The target is a B3 domain-containing protein from asterids, possibly a single domain of it.

Target sequence: MKKTLYYNFIPTKAEEEECKATATPYKPTWALVELRDVYPPPVFDPLNPWQIKKVLTPAEVGSGRIVLSHNETFHYVFKYWTTDMTHHVVMGQKKKNVLVRDVTDENNPTSYINEDMFFEQVDSDCEYYVLGCEELIRDRRLHAGDEIGLFWDMKTDAFQFKVLSRGP

Starting minibinder: GLTKKEKFETQILLHNIVKDEKLTQAEIDSLTEELIADMSPENKELVRNFVEFARAVRAGDVEKAKELGEKYGEKLRDVLN

Predicted complex (target, then binder):
């Protein structure tokens, strides 16, 4: 097995939140790893695969666009994407049409693939991205306060989506 | 130093160089030059050095990666965070 020296310079979401809570900067580390382990497949909990969980805001519901942070996007989306897909969205600043599969009703999943389903960078400083999913939000009658789950599924090359709970 | 946008885009490029086995050397060169086009000469050199490190990691060249990690590792950490 070949080994390499890897510099972990992007914090996970958990590491980012810990740094914020303690008011300390993130300090990346070196690790000696086997080459095959530099970018392992994403670790899923098959009982709870929802790597991105969000309580929807009024702005997200009203716009039909779910907002993701830079760190969420890197760790849970771009790590699974090809270079061409990431370049299109980031450097090209273009919409990428994406398949979104709503599995809220596990017996009747719904697939969305059309002009309303896209991924896009929304600011020039690369801090925020959006998943455009207006038809899905409308079909599920989502409201502010509803909690949704989202993850990128490499097996289907799609976002998987679920309403995890309804707000008050 | 690098702007927040430049840091994020550099992080994405370095990640893709290491993980995307389909990239050619010419594509890596093109993506790098596109990224650094508007950077200062000092920052261009810095990012090119980070790319050289990522290439060594991509190649599985442990001795080269260790050499470049010792040479650039603190600077990479300081600049990208």
């Amino acid at each position: 097995m070949k080994k390499t020296l890897y510099y972990n310079f992007i914090p996970t979401k958990a590491e980012e939140e810990e740094c914020k809570a303690t008011a300390t900067p993130y300090k990346p580390t070196w690790a000696l790893v086997e080459l095959r382990d530099v970018y392992p497949p994403p670790v899923f909990d098959p009982l709870n695969p929802w790597q991105i969980k969000k309580v929807l805001t009024p702005a997200e519901v009203g716009s039909g666009r779910i907002v993701l942070s830079h760190n969420e996007t890197f760790h849970y989306v771009f790590k699974y994407w090809t270079t061409d897909m990431t370049h299109h969205v980031v450097m090209g600043q273009k919409k990428k049409n994406v398949l979104v599969r709503d599995v809220t009703d596990e017996n009747n999943p719904t697939s969305y693939i059309n002009e309303d389903m896209f991924f896009e960078q929304v600011d020039s400083d690369c801090e925020y991205y959006v998943l455009g999913c207006e038809e899905l939000i409308r079909d599920r009658r989502l409201h502010a306060g509803d909690e949704i789950g989202l993850f990128w599924d490499m097996k289907t090359d799609a976002f998987q989506f679920k309403v995890l709970s309804r707000g008050p | 130093g690098l702007t927040k946008k430049e840091k994020f885009e550099t992080q994405i490029l370095l990640h893709n160089i290491v993980k995307d086995e389909k990239l050619t050397q010419a594509e890596i060169d093109s993506l790098t030059e596109e990224l650094i086009a508007d950077m200062s000469p000092e920052n261009k050199e810095l990012v090119r050095n980070f790319v050289e490190f990522a290439r060594a990691v991509r190649a599985g060249d442990v001795e080269k990666a260790k050499e470049l990690g010792e040479k650039y590792g603190e600077k990479l950490r300081d600049v990208l965070n």

All structures and binding outcomes here are computed predictions, not experimental measurements.

## Mutant 1: F8H/K19H

With F8H/K19H in the binder's first helix, computed binding goes down sharply. In the parent sequence, F8 rests against target H70, C126 and Y129, while K19 lies on target Y39 and hydrogen-bonds to the W81 backbone. The mutant has no reliable pose, so neither histidine can be singled out.

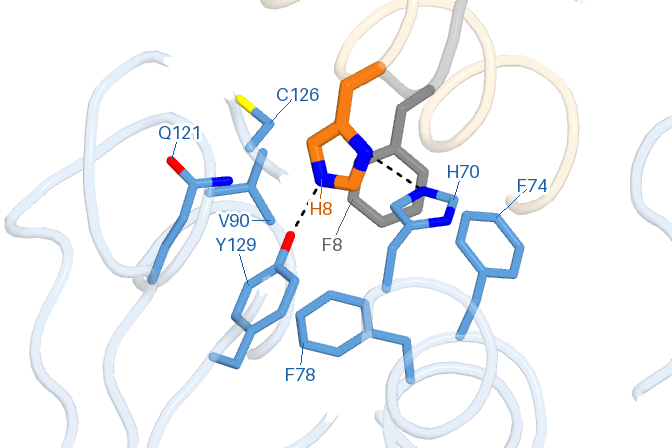
F8H near target H70, C126 and Y129, with the old side chain gray, the new one orange and target residues blue. The close-ups each come from a single predicted structure, whose polar contacts are dashed; some don't hold up in repeat predictions, and the text doesn't count them.

## Mutant 2: F8Y/R77I

F8Y/R77I ranks far worse. Tyrosine adds a hydroxyl to the ring at position 8, and isoleucine replaces a helix 4 arginine that lay along target Y7 and P28. The binder cannot be placed confidently, leaving the cause open.

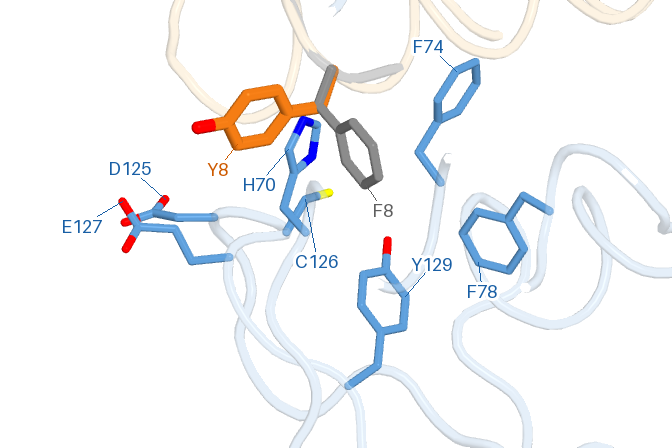
F8Y laid onto the earlier pose, near target H70, C126 and Y129.

## Mutant 3: V62D/G69W

Predicted affinity is much lower for V62D/G69W. In helix 4, V62 contacted target K3 and G69 only grazed target W30. Added charge or bulk might disturb this face, but no dependable pose emerges to show it.

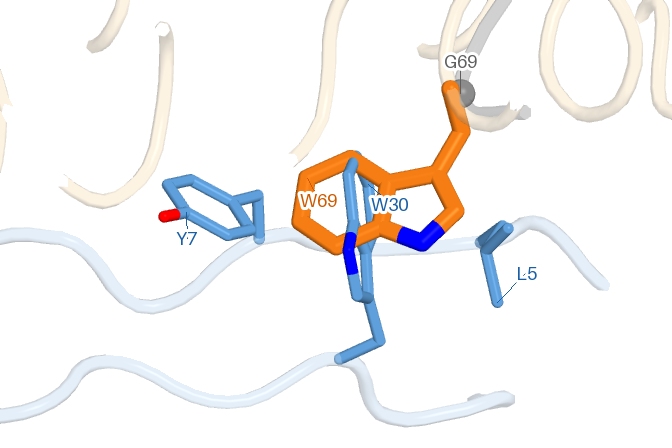
G69W laid onto the earlier pose, near target L5, Y7 and W30.

## Mutant 4: F8N/R77K

F8N/R77K makes the modelled interaction much weaker. Lysine preserves the charge at 77, whereas asparagine removes the large hydrophobic side chain facing target H70 and C126. That looks the harsher change, though the pose is too uncertain to say.

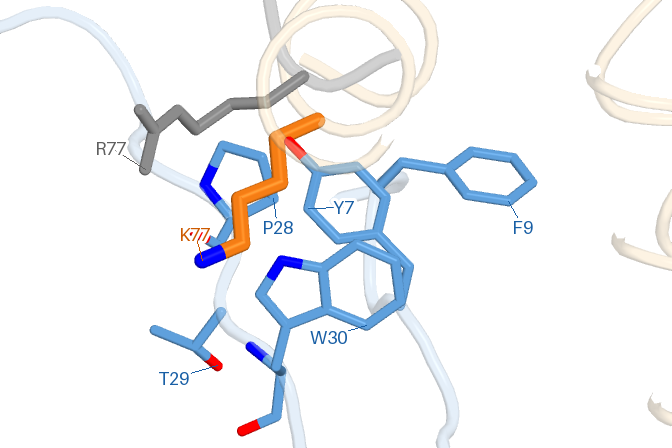
R77K laid onto the earlier pose, near target Y7, F9 and P28.

## Mutant 5: H15T

H15T ranks about level with the parent sequence, which is kept. H15 sat against target F74, but the binder now docks differently, with T15 touching target Y7 and W30 and hydrogen-bonding to the Y7 backbone. The tie therefore says little about threonine at the original site.

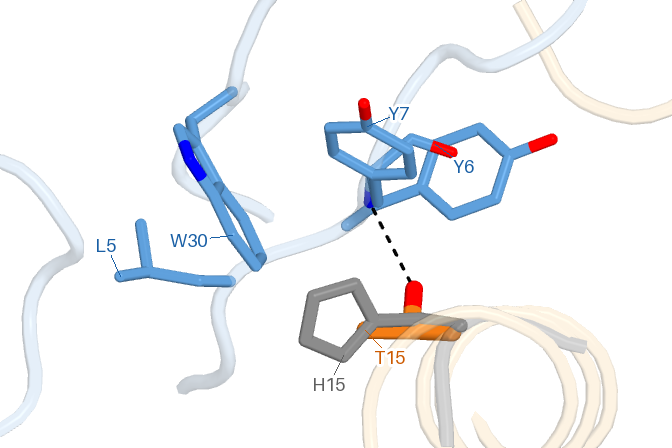
H15T with the old binder laid onto the new pose, near target Y7 and W30.

## Mutant 6: K19H/E27R

Computed binding goes up with K19H/E27R, and both are carried forward. H19 gives up the hydrogen bond to target W81 but lies against V38 as well as Y39. In helix 2, E27 had no stable partner, whereas R27 forms a salt bridge with target D84. Matching that negative charge plausibly helps, although neither replacement is tested alone.

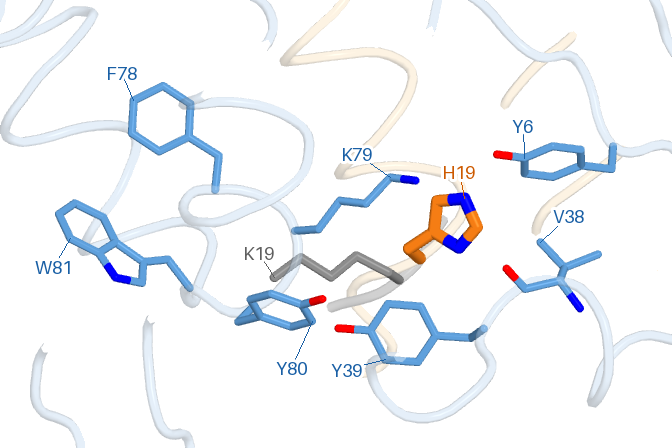
K19H near target V38, Y39 and W81.

## Mutant 7: F8N/H15F

Against the new parent sequence, F8N/H15F ranks far worse. F15 adds target F78 to the histidine's contacts with F74 and K79, but N8 lets go of target H70 and E127, keeping only C126. The pose shifts, and binder K5 leaves target D125 and C126. Asparagine may be too small and polar to hold this end of helix 1, though F15 could contribute.

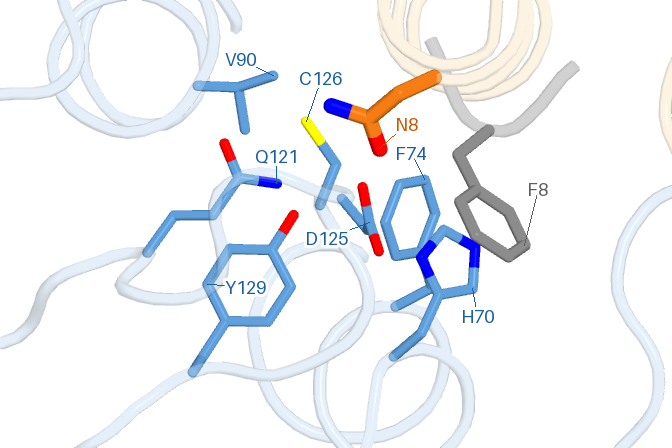
F8N near target H70, D125 and C126.

## Mutant 8: L31W/A59Y

The modelled interaction gets weaker with L31W/A59Y. L31 in helix 2 touched target H87, and tryptophan extends to T83 and M91. Yet binder N16 and E34 lose their packing on target T83 and H87, possibly through crowding. Y59 also lacks the backbone hydrogen bond that A59 made to target K2.

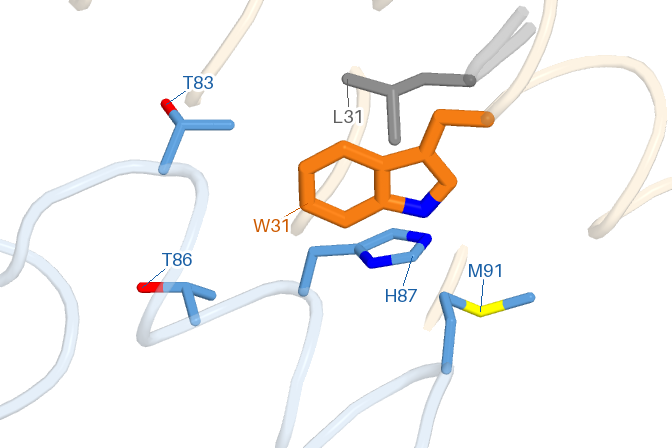
L31W near target T83, H87 and M91.

## Mutant 9: E9K

E9K gives higher predicted affinity and joins the parent sequence. The helix 1 glutamate touched target M91 and C126; lysine keeps both and reaches V90. Its longer aliphatic stem probably suits this hydrophobic patch. Positive charge may also help near target D125 and E127, although no salt bridge appears.

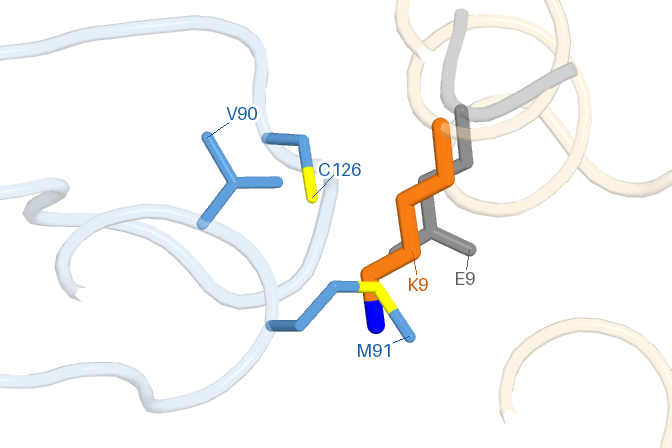
E9K near target V90, M91 and C126.

## Mutant 10: I12Y/G60Q

For I12Y/G60Q, computed binding drops steeply. I12 sits among target H70, F74, F78 and V90. Tyrosine retains these neighbours and adds hydrogen bonds to target H70 and Y129, while Q60, replacing a loop glycine, gains target T4. These contacts do not explain the loss; the ring may fit poorly, or the loop may need glycine's flexibility.

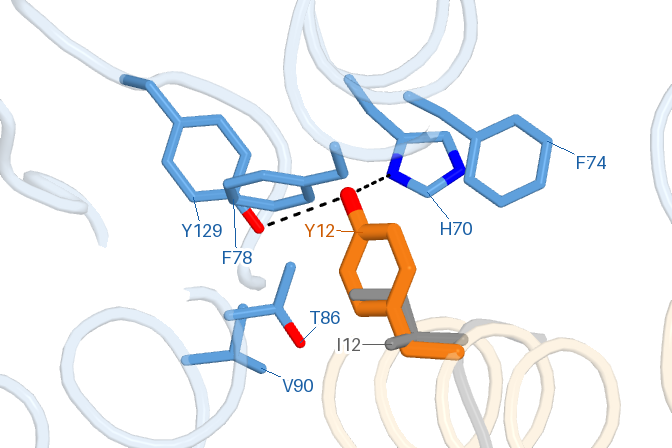
I12Y near target H70, F74, F78, V90 and Y129.

## Mutant 11: V57A/R77K

V57A/R77K leaves predicted affinity essentially unchanged and is not kept. V57 in helix 3 only brushed the target, and alanine does even less. K77 loses the arginine's contact with target P28, apparently at little cost. This points toward F8N in mutant 4, although the parent sequence has since changed.

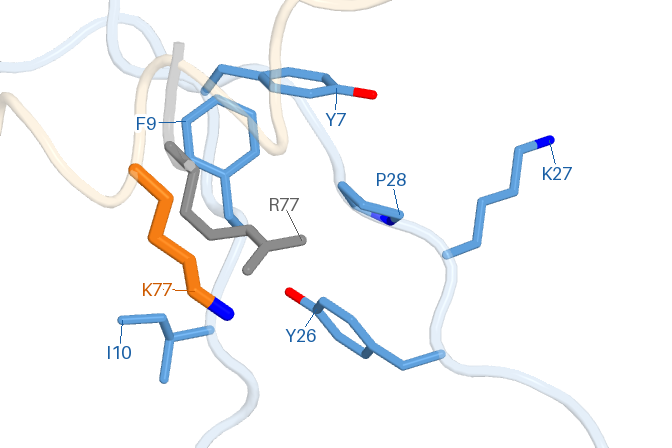
R77K near target Y7, Y26 and P28.

## Mutant 12: F8L

With F8L, computed binding holds steady, and the parent sequence stays. Leucine loses target E127 but still covers H70 and C126. An aromatic ring thus seems dispensable, provided the side chain spans those two residues.

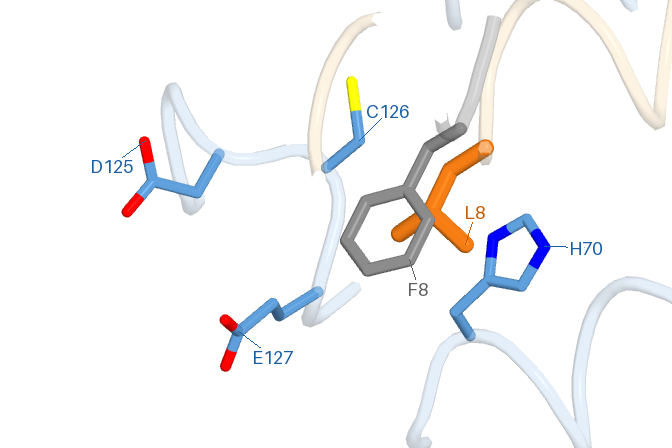
F8L near target H70, C126 and E127.

## Mutant 13: F8H/F53W

F8H/F53W ranks better and becomes the parent sequence. H8 preserves the phenylalanine's contacts with target H70, C126 and E127 and adds a hydrogen bond to the C126 backbone. In helix 3, W53 trades target Y7 and W30 for F9. Binder H19 also gains a hydrogen bond to the target Y39 backbone, and V57 settles on target V38.

The credit cannot be divided. Notably, H8 and H19 now coexist after faring badly in mutant 1, so their effect appears to depend on the surrounding sequence.

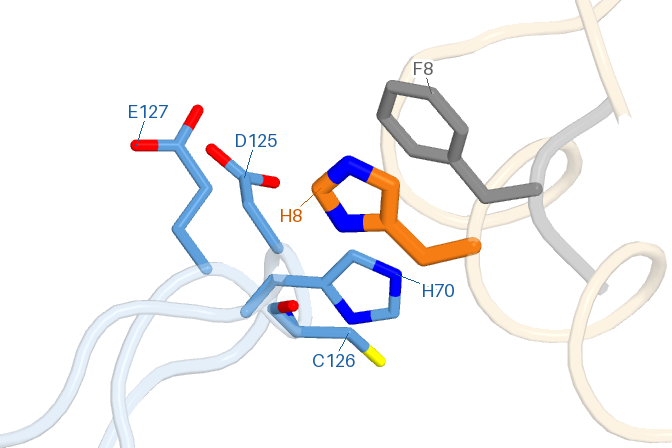
F8H near target H70, C126 and E127.

## Mutant 14: I12L/D20N

Predicted affinity is far lower with I12L/D20N. Leucine exchanges target H70 for T86. In the loop after helix 1, D20 hydrogen-bonded to both the side chain and backbone of target T83; asparagine keeps only the side-chain bond. The pose shifts, and binder H19, L31 and V57 lose contacts. Either isoleucine's shape or aspartate's ability to accept hydrogen bonds could be what matters.

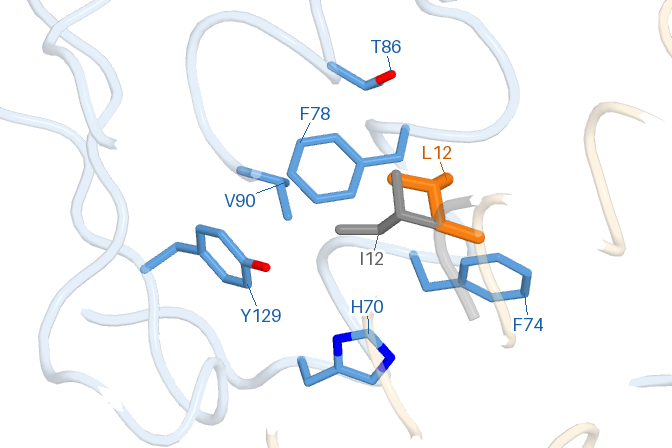
I12L near target H70, F74, F78, T86 and V90.

## Mutant 15: V57I/E67A

The ranking hardly moves for V57I/E67A, so neither is adopted. I57 keeps target V38 and adds Y6, while position 67 in helix 4 has no lasting target contact either way. As in mutant 11, position 57 seems tolerant of small aliphatic changes.

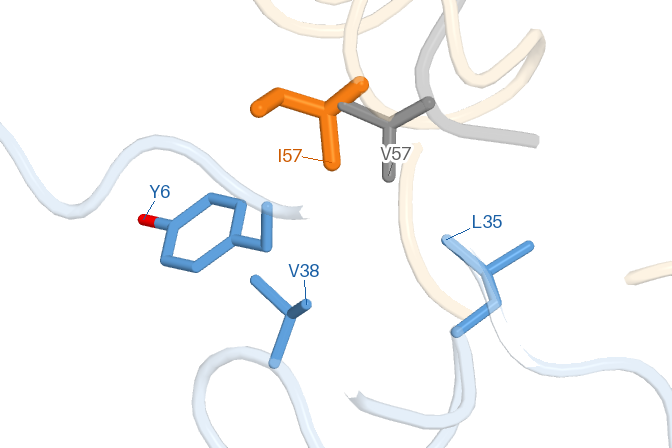
V57I near target Y6, L35 and V38.

## Mutant 16: N16E/G73V

N16E/G73V weakens the modelled interaction greatly. E16 stays on target T83 and gains a hydrogen bond to H87, but binder E34 loses its hold on that histidine, suggesting the glutamates compete. In helix 4, G73 skimmed target F9; valine meets Y7, and binder L80 comes off target Y39. Either disturbance could be responsible.

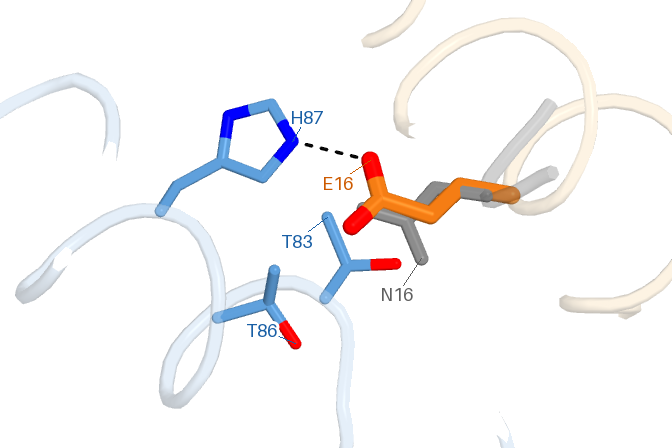
N16E near target T83, T86 and H87.

## Mutant 17: L23F/G60Q

L23F/G60Q ranks far below the parent sequence. Both sit in loops, where L23 rested on target T83 and G60 lightly touched target K2 and T4. No trustworthy pose is found. G60Q also featured in mutant 10, making it suspect, but it is never isolated.

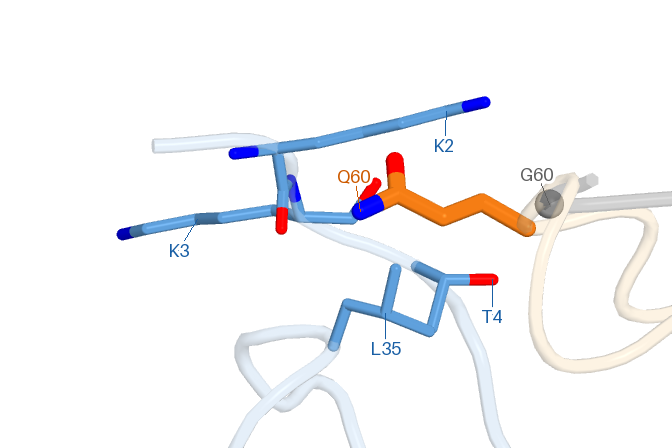
G60Q laid onto the earlier pose, near target K2 and T4.

## What the target wants

The best design is mutant 13, carrying F8H/E9K/K19H/E27R/F53W. It ranks far better than the start and has a confidently predicted interface.

Final sequence: GLTKKEKHKTQILLHNIVHDEKLTQARIDSLTEELIADMSPENKELVRNFVEWARAVRAGDVEKAKELGEKYGEKLRDVLN

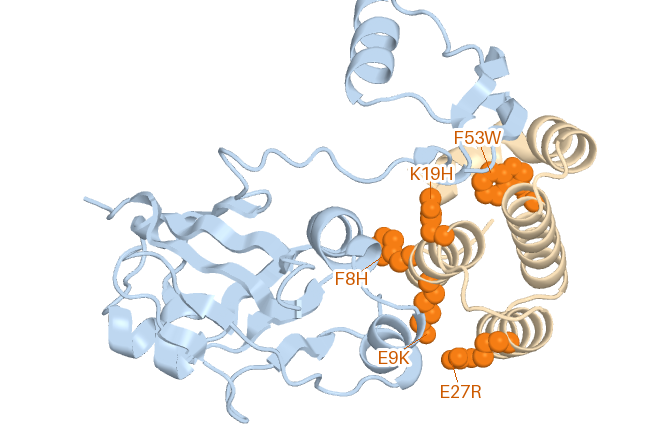
The final complex, with the target pale blue, the binder pale orange and side chains changed from the start as orange spheres.

The predictions favor an interface built on binder helix 1. Position 8 should span target H70 and C126, as phenylalanine, leucine and, in the final context, histidine do. Isoleucine suits position 12, against target F74, F78 and V90. Lysine at 9, beside target V90 and M91, is the only individually isolated gain, and H19 reaches the target Y39 backbone.

Further along, the favored arrangement has binder N16, D20 and L23 around target T83, with aspartate accepting hydrogen bonds. Position 27 offers positive charge to target D84, and L31 and E34 hold target H87. Binder W53, L76 and R77 supply broad side chains against target F9, while positions 57 and 67 look permissive.

The predictions discourage asparagine at 8, changes at 12 and 20, extra bulk or acidity near target T83 and H87, and replacing glycines 60, 69 and 73. These cautions all come from paired replacements, so each is tentative. Added contacts alone are a poor guide, since several mutants gain them while computed binding falls.